A tyrosine on a largely hydrophobic helix, with methionine, leucine and isoleucine close by, marks the site studied here. The target is a putative transcription regulator of the mTERF family from Rosoideae, and the binder is a nanobody. All structures and binding outcomes described here come from computation, and none has been measured.

Target sequence: MEFDPSSATFMKALYVISVTDTLKWEQKMKFYSKWGWTEDDVLLAFRRSPLFMSFSEKIISSKMDFYVNTMGCQPSDVVGCPDVLTYSLEKRIIPRCSVIRLLQLEGLIAKEDVSILTILQKSEKWFLERFVIKYQEQVPELLTSYKEKISLAKIGLGLDERGGVKQV

Starting nanobody: QVQLQESGGGLVQPGGSLRLSCAASGSIFIFNIMGWYRQDPGKGRELVALITSGGLKFYAGSVKGRFTISRDNAKNTVYLEMSSLKPEDTAVYYCNAIYFESPDNYESFWGQGTQVTVSS

Predicted structure:
């Protein structure tokens, strides 16, 4: 990470620590250790994407639970790309992961060919072109479902949702 | 107008100690962050230590265990206690103070710098 006092990332880190008291900081360090992150892991993730530390433990738990228990990621994989903890579960994480799982289920992409955490960090245009538009002839409802952010839980993710997308 | 004045620099032998001070004048605010940076001639400015108004402290790895930052909010002053000084600690040390209204709206102030030279 660049050591630049004027960088926007560095200033966001300073803002986060300026609004976080010592007790809350220690509680967050202990929280991440329960996911297997060392103190050095937390500090490294913080330097890369400081804003994840501003989210509640409940919100971070829901995202980590989805990544680890639904998508099969390791908690240590997230240390390298902490930006994935700042994305909306409803508007970005679930829709993109649902597309990938559906394409894997249809045999159109192999599990080994994709990294979910890498794909989540790509632009909307890149994701649409590579995974939604590319396969829309093989999966006709894909583009419409993705654009409307309709949950694919019954088809792709094994989520127990009743007719809609849940706010987290 | 906010002005930051560093003091306490000088020449010291390896293994020695110095205490830097930086007093802010012209402000009625307690700064959210105060800190110390250092710069060698011809190189970029490097973070040394930070302290929040609430006392949370951060150090560069190269100085952790040797340097201690502290502040006196009533005097609007930040301190850097430097011990076990090494030749590579030789630099101009700059005080910095930051006031945040929001993550995107802040004011950052710098001192003029104080020279620290560690030489046998």
């Amino acid at each position: 990470m660049e050591f630049d006092p004027s960088s926007a990332t560095f200033m966001k880190a300073l803002y986060v620590i300026s609004v976080t008291d010592t007790l809350k900081w220690e509680q967050k360090m202990k929280f991440y250790s329960k996911w297997g992150w060392t103190e050095d892991d937390v500090l490294l993730a913080f330097r890369r994407s400081p804003l994840f530390m501003s989210f509640s433990e409940k919100i971070i738990s829901s995202k980590m639970d989805f990544y680890v228990n639904t998508m099969g990621c390791q908690p240590s994989d997230v240390v390298g790309c902490p930006d994935v903890l700042t994305y909306s579960l409803e508007k970005r994480i679930i829709p993109r992961c649902s597309v990938i799982r559906l394409l894997q289920l249809e045999g159109l992409i192999a599990k080994e060919d994709v990294s979910i955490l890498t794909i989540l960090q790509k632009s909307e245009k890149w994701f649409l072109e590579r995974f939604v538009i590319k396969y829309q002839e093989q999966v006709p409802e894909l583009l419409t479902s993705y654009k409307e952010k309709i949950s694919l839980a019954k088809i792709g993710l094994g989520l127990d949702e009743r007719g809609g997308v849940k706010q987290v | 107008q906010v002005q930051l004045q560093e003091s306490g620099g000088g020449l010291v032998q390896p293994g020695g100690s110095l205490r830097l001070s930086c007093a802010a004048s012209g402000s009625i605010f307690i700064f959210n962050i105060m800190g110390w940076y250092r710069q060698d001639p011809g190189k970029g400015r490097e973070l040394v230590a930070l302290i929040t108004s609430g006392g949370l402290k951060f150090y560069a790895g190269s100085v952790k265990g040797r340097f201690t930052i502290s502040r006196d909010n009533a005097k609007n002053t930040v301190y850097l206690e430097m011990s076990s000084l090494k030749p590579e600690d030789t630099a101009v040390y700059y005080c910095n103070a930051i006031y945040f209204e929001s993550p995107d709206n802040y004011e950052s102030f710098w001192g003029q710098g104080t020279q620290v030279t560690v030489s046998s």

Numbering is sequential along each chain and follows no antibody scheme. The tyrosine is target Y15, which the binder's CDR3 covers along with target M11 and L14. CDR1 and CDR2 together meet target I17, S18 and W25, while the framework rests against target F3, P5 and F10. The starting design is the first running best.

The first variant is G54->N/F100->Q/Y106->D. Binder G54 grazes target T22, F100 lies against target M11, L14 and Y15, and Y106 also meets M11. The variant underperforms in silico. It cannot be placed reliably on the target; replacing two aromatic rings with polar groups plausibly weakens hydrophobic packing, but no mutation can be singled out.

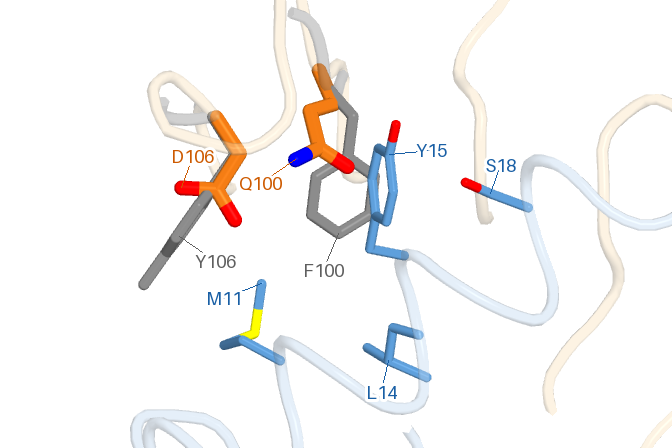
F100->Q/Y106->D laid onto the earlier pose near target M11, L14, Y15 and S18, with old side chains gray, new ones orange and target residues blue. Each close-up shows one of several predicted models, with close polar atoms joined by dashes; the description keeps to bonds found in a majority of the models.

I98->V shortens a CDR3 side chain that rests on target M11. The prediction is essentially unchanged, and the mutation is not kept. Valine only skims M11, while binder L50 gains target L14 and binder L47 loses target F3. The missing methyl group appears to matter little.

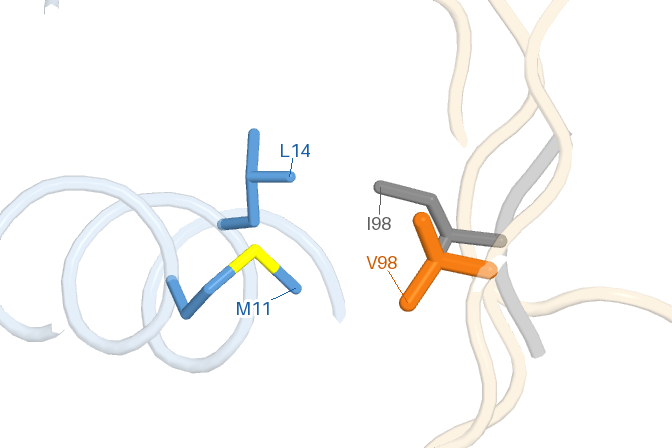
I98->V beside target M11 and L14.

In CDR1, N32->S replaces an asparagine in marginal contact with target S18. The variant performs on a par with the running best and is set aside. Its modelled pose is too uncertain for contacts to be read.

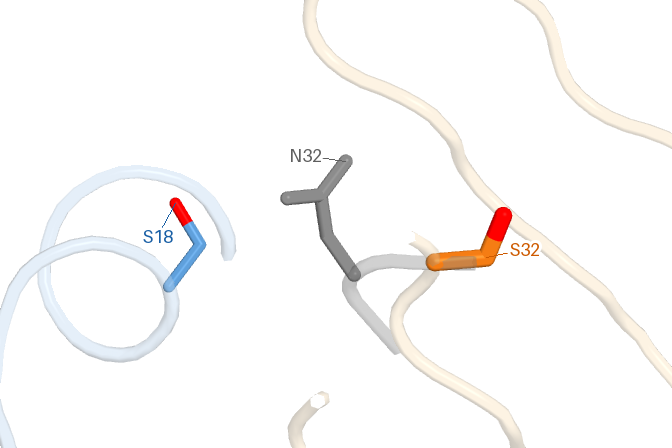
N32->S beside target S18.

F58->M/F100->G/Y106->G alters the CDR2 ring that meets target I17 and W25, together with the CDR3 rings over target M11, L14 and Y15. These mutations are predicted to destabilize the complex. No dependable pose emerges. Lost aromatic surface is again a likely cause, and the glycines may also loosen CDR3.

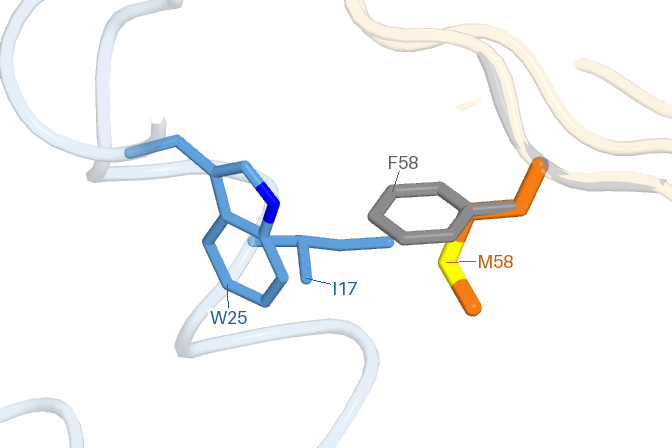
F58->M laid onto the earlier pose near target I17 and W25.

In I33->L/L50->F/F58->T, the outgoing I33 contacts target I17 and S18, L50 brushes target L14 and I17, and F58 contacts target I17 and W25. Computed stability stays about level, so the starting design remains. L33 now meets target L14 and S18, and F50 covers target L14 and I17, but T58 has no lasting partner and binder L56 loses target W25. Added packing at position 50 may offset these losses.

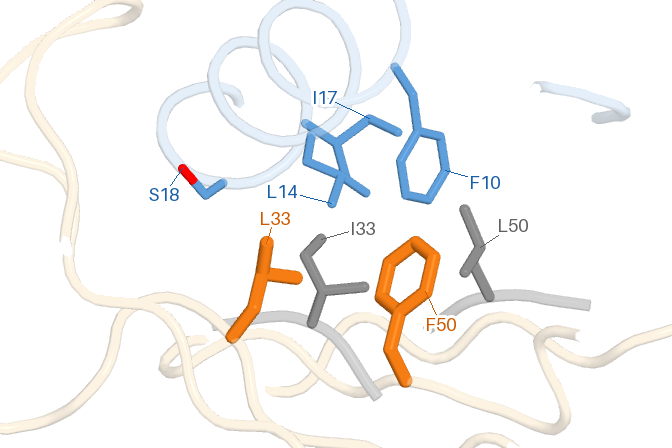
I33->L/L50->F among target F10, L14, I17 and S18.

L50->P/P103->I/S108->N changes the leucine near target L14 and I17, a CDR3 proline resting on target Y15, and a serine with no regular partner. This variant outperforms the start by a wide margin in silico and becomes the running best. I103 spans target K12 and Y15, P50 makes only glancing contacts, and N108 makes none that persist. Binder L56 gains target I17, and F58 gains target M1 and F3. Isoleucine may cover the helix better while proline lets CDR2 settle differently, but their contributions cannot be separated.

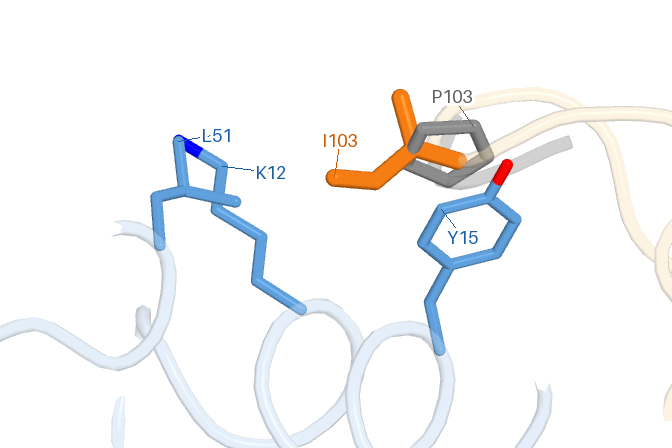
P103->I with target K12, Y15 and L51.

L56->F/F58->W/I103->Y enlarges three side chains. Beforehand, L56 and F58 share target I17 and W25, F58 also reaches target M1 and F3, and I103 meets target K12 and Y15. The combination is predicted to destabilize the complex. Y103 extends to target V16, P50 and L51, but F56 retains only I17 and W58 only F3. The larger CDR2 rings, both now off W25, may fit too poorly for the CDR3 gain to compensate.

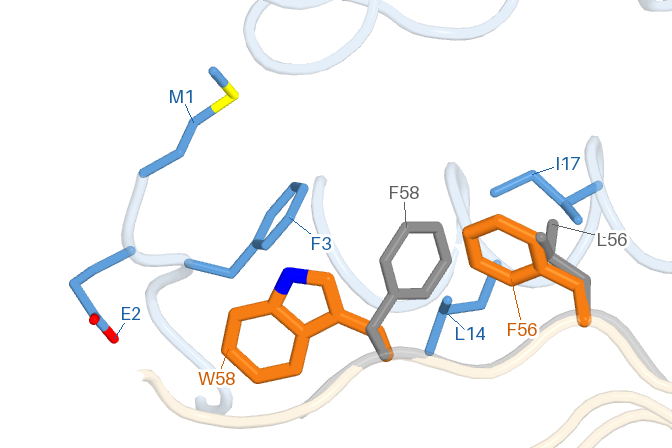
L56->F/F58->W near target M1, E2, F3, L14 and I17, with the old binder laid onto the new pose.

N32->S is tried on the new background, where the asparagine still grazes target S18. No appreciable change is predicted, and N32 stays. Serine makes the same faint contact, suggesting that either small polar residue suits this spot.

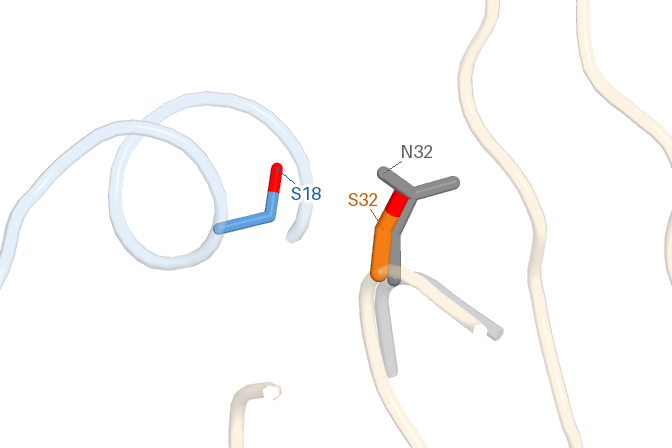
N32->S next to target S18.

E101->R reverses the charge of a CDR3 residue with no persistent target contact. It outperforms the running best in silico and is carried forward. Arginine finds no lasting partner either, so the contacts do not explain the gain.

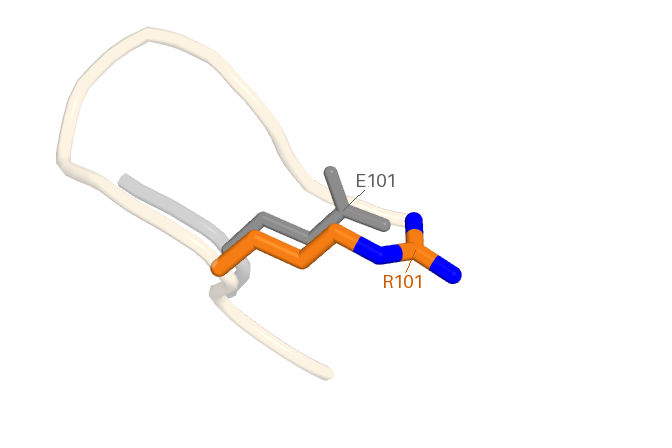
E101->R, with no target residue near enough to draw.

T52->S removes a methyl group from a CDR2 residue lying against target I17 and S18. The mutation is predicted to stabilize the complex and joins the running best. Serine keeps those contacts and hydrogen-bonds to the backbone of target T20. Binder N32, L56 and I103 gain packing with target S18, D21 and L51, respectively, while binder I98 eases off target M11. The smaller side chain probably allows a closer fit.

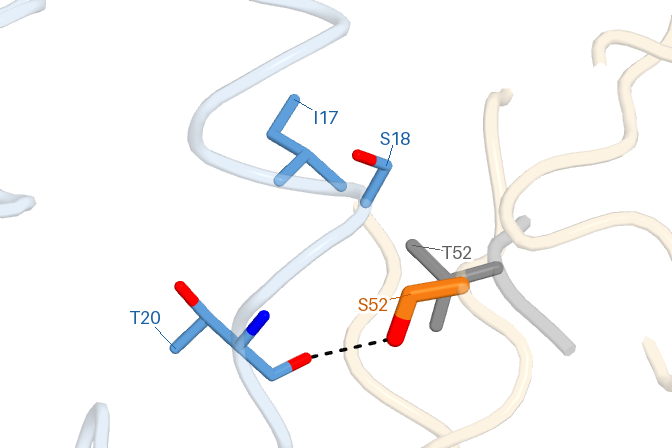
T52->S with target I17, S18 and T20.

I103->D puts a carboxylate where isoleucine touches target K12, Y15 and L51. In silico, the variant underperforms. Aspartate forms a salt bridge with K12 and still meets Y15, but L51 is released and binder S52 loses its hydrogen bond. The ion pair seemingly does not repay the lost nonpolar contact.

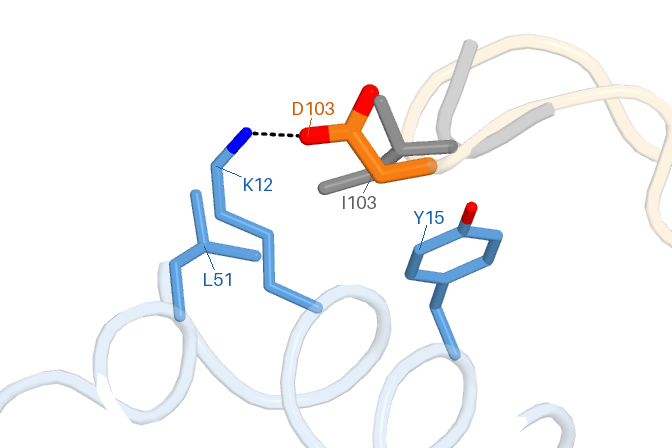
I103->D with target K12, Y15 and L51.

S102->R lengthens a CDR3 residue that just reaches target Y15. The computed outcome is much the same, and serine is retained. Arginine also only brushes Y15, so its extra length probably goes unused.

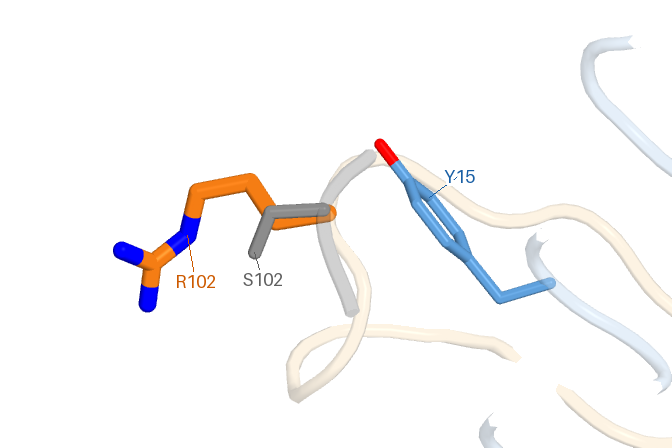
S102->R beside target Y15.

G54->L adds a side chain where CDR2 skirts target T20, D21 and T22. The variant roughly matches the running best and is not adopted. Leucine lies against target V19 and D21, while binder S52 loses target S18 and its bond to T20. Gains and losses may cancel.

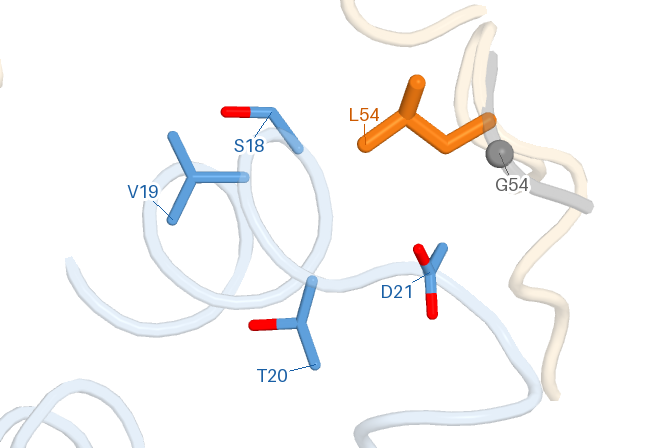
G54->L near target S18, V19, T20 and D21.

I98->A trims a residue that now only skims target M11 and L14. Predicted stability holds steady, leaving the running best as it is. Alanine has no sustained contact, which, as with valine earlier, suggests a minor role for this position.

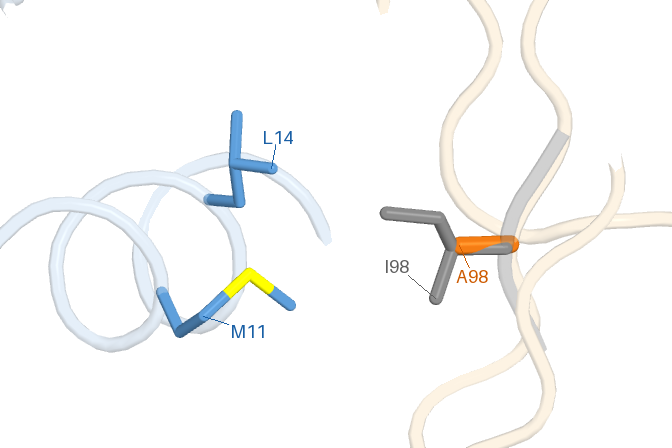
I98->A near target M11 and L14.

F100->L replaces the ring seated against target M11, L14, Y15 and S18. This single mutation is predicted to destabilize the complex severely. Leucine merely grazes those residues, and the bond from binder S52 to target T20 disappears. Hydrophobicity alone appears insufficient without the breadth of the phenyl ring.

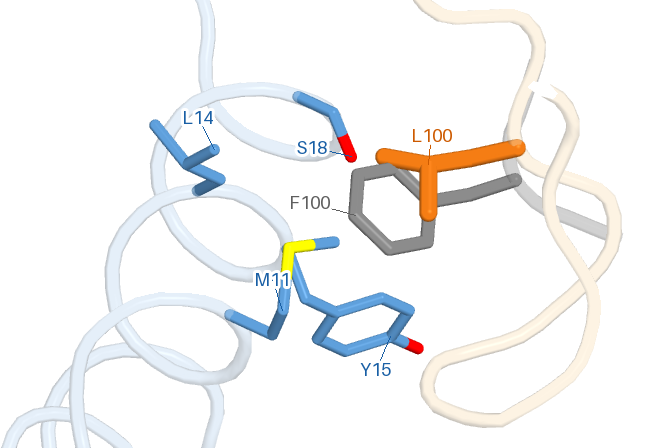
F100->L among target M11, L14, Y15 and S18.

G54->A/L56->P/F100->Y changes the glycine beside target T20, D21 and T22, the leucine on target I17, T20, D21 and W25, and the ring on target M11, L14, Y15 and S18. The variant underperforms heavily in silico. A54 meets D21, while P56 gains T22 but leaves I17 and W25. Y100 hydrogen-bonds to the backbone of M11 and Y15, yet keeps its packing only with L14 and Y15. The hydroxyl may displace the ring, or proline may distort CDR2; the variant does not distinguish these causes.

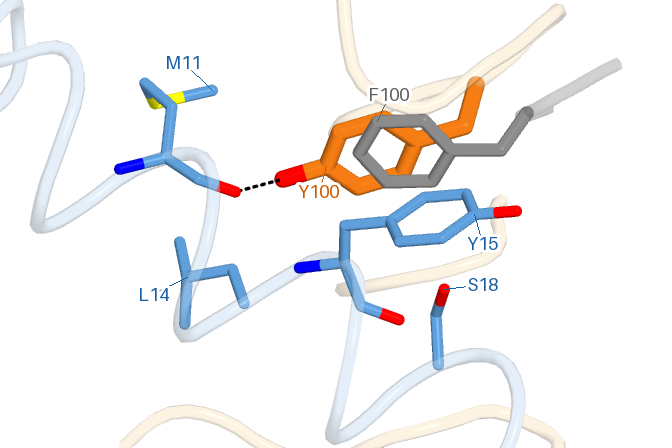
F100->Y among target M11, L14, Y15 and S18.

The best design overall carries L50->P/T52->S/E101->R/P103->I/S108->N. It far outperforms the start in silico, and its interface is modelled with moderate confidence.

Final nanobody: QVQLQESGGGLVQPGGSLRLSCAASGSIFIFNIMGWYRQDPGKGRELVAPISSGGLKFYAGSVKGRFTISRDNAKNTVYLEMSSLKPEDTAVYYCNAIYFRSIDNYENFWGQGTQVTVSS

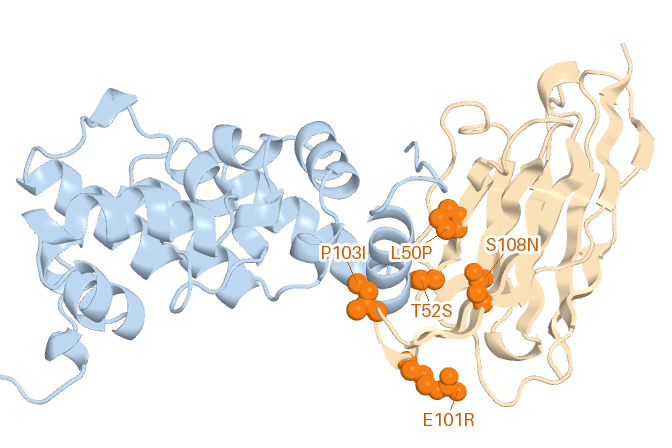
The final complex, with the target pale blue, the binder pale orange and side chains that differ from the start shown as orange spheres.

The predictions favor a binder that covers the target's hydrophobic helix with closely fitting nonpolar side chains. Phenylalanine at binder position 100, over target M11, L14, Y15 and S18, has the clearest support. Isoleucine at 103 suits target K12, Y15 and L51, and serine at 52 fits beside the target T20 backbone. Binder L56 and F58 cover target I17 and W25, although their value, like that of binder P50 and N108, is tested only in combinations. Arginine at 101 is favored without an evident contact, while positions 32, 54, 98 and 102 tolerate the single mutations tried. The predictions argue against losing the ring at 100, trading nonpolar contact at 103 for a salt bridge, and combinations that pull CDR2 away from target I17 and W25 without compensating packing nearby.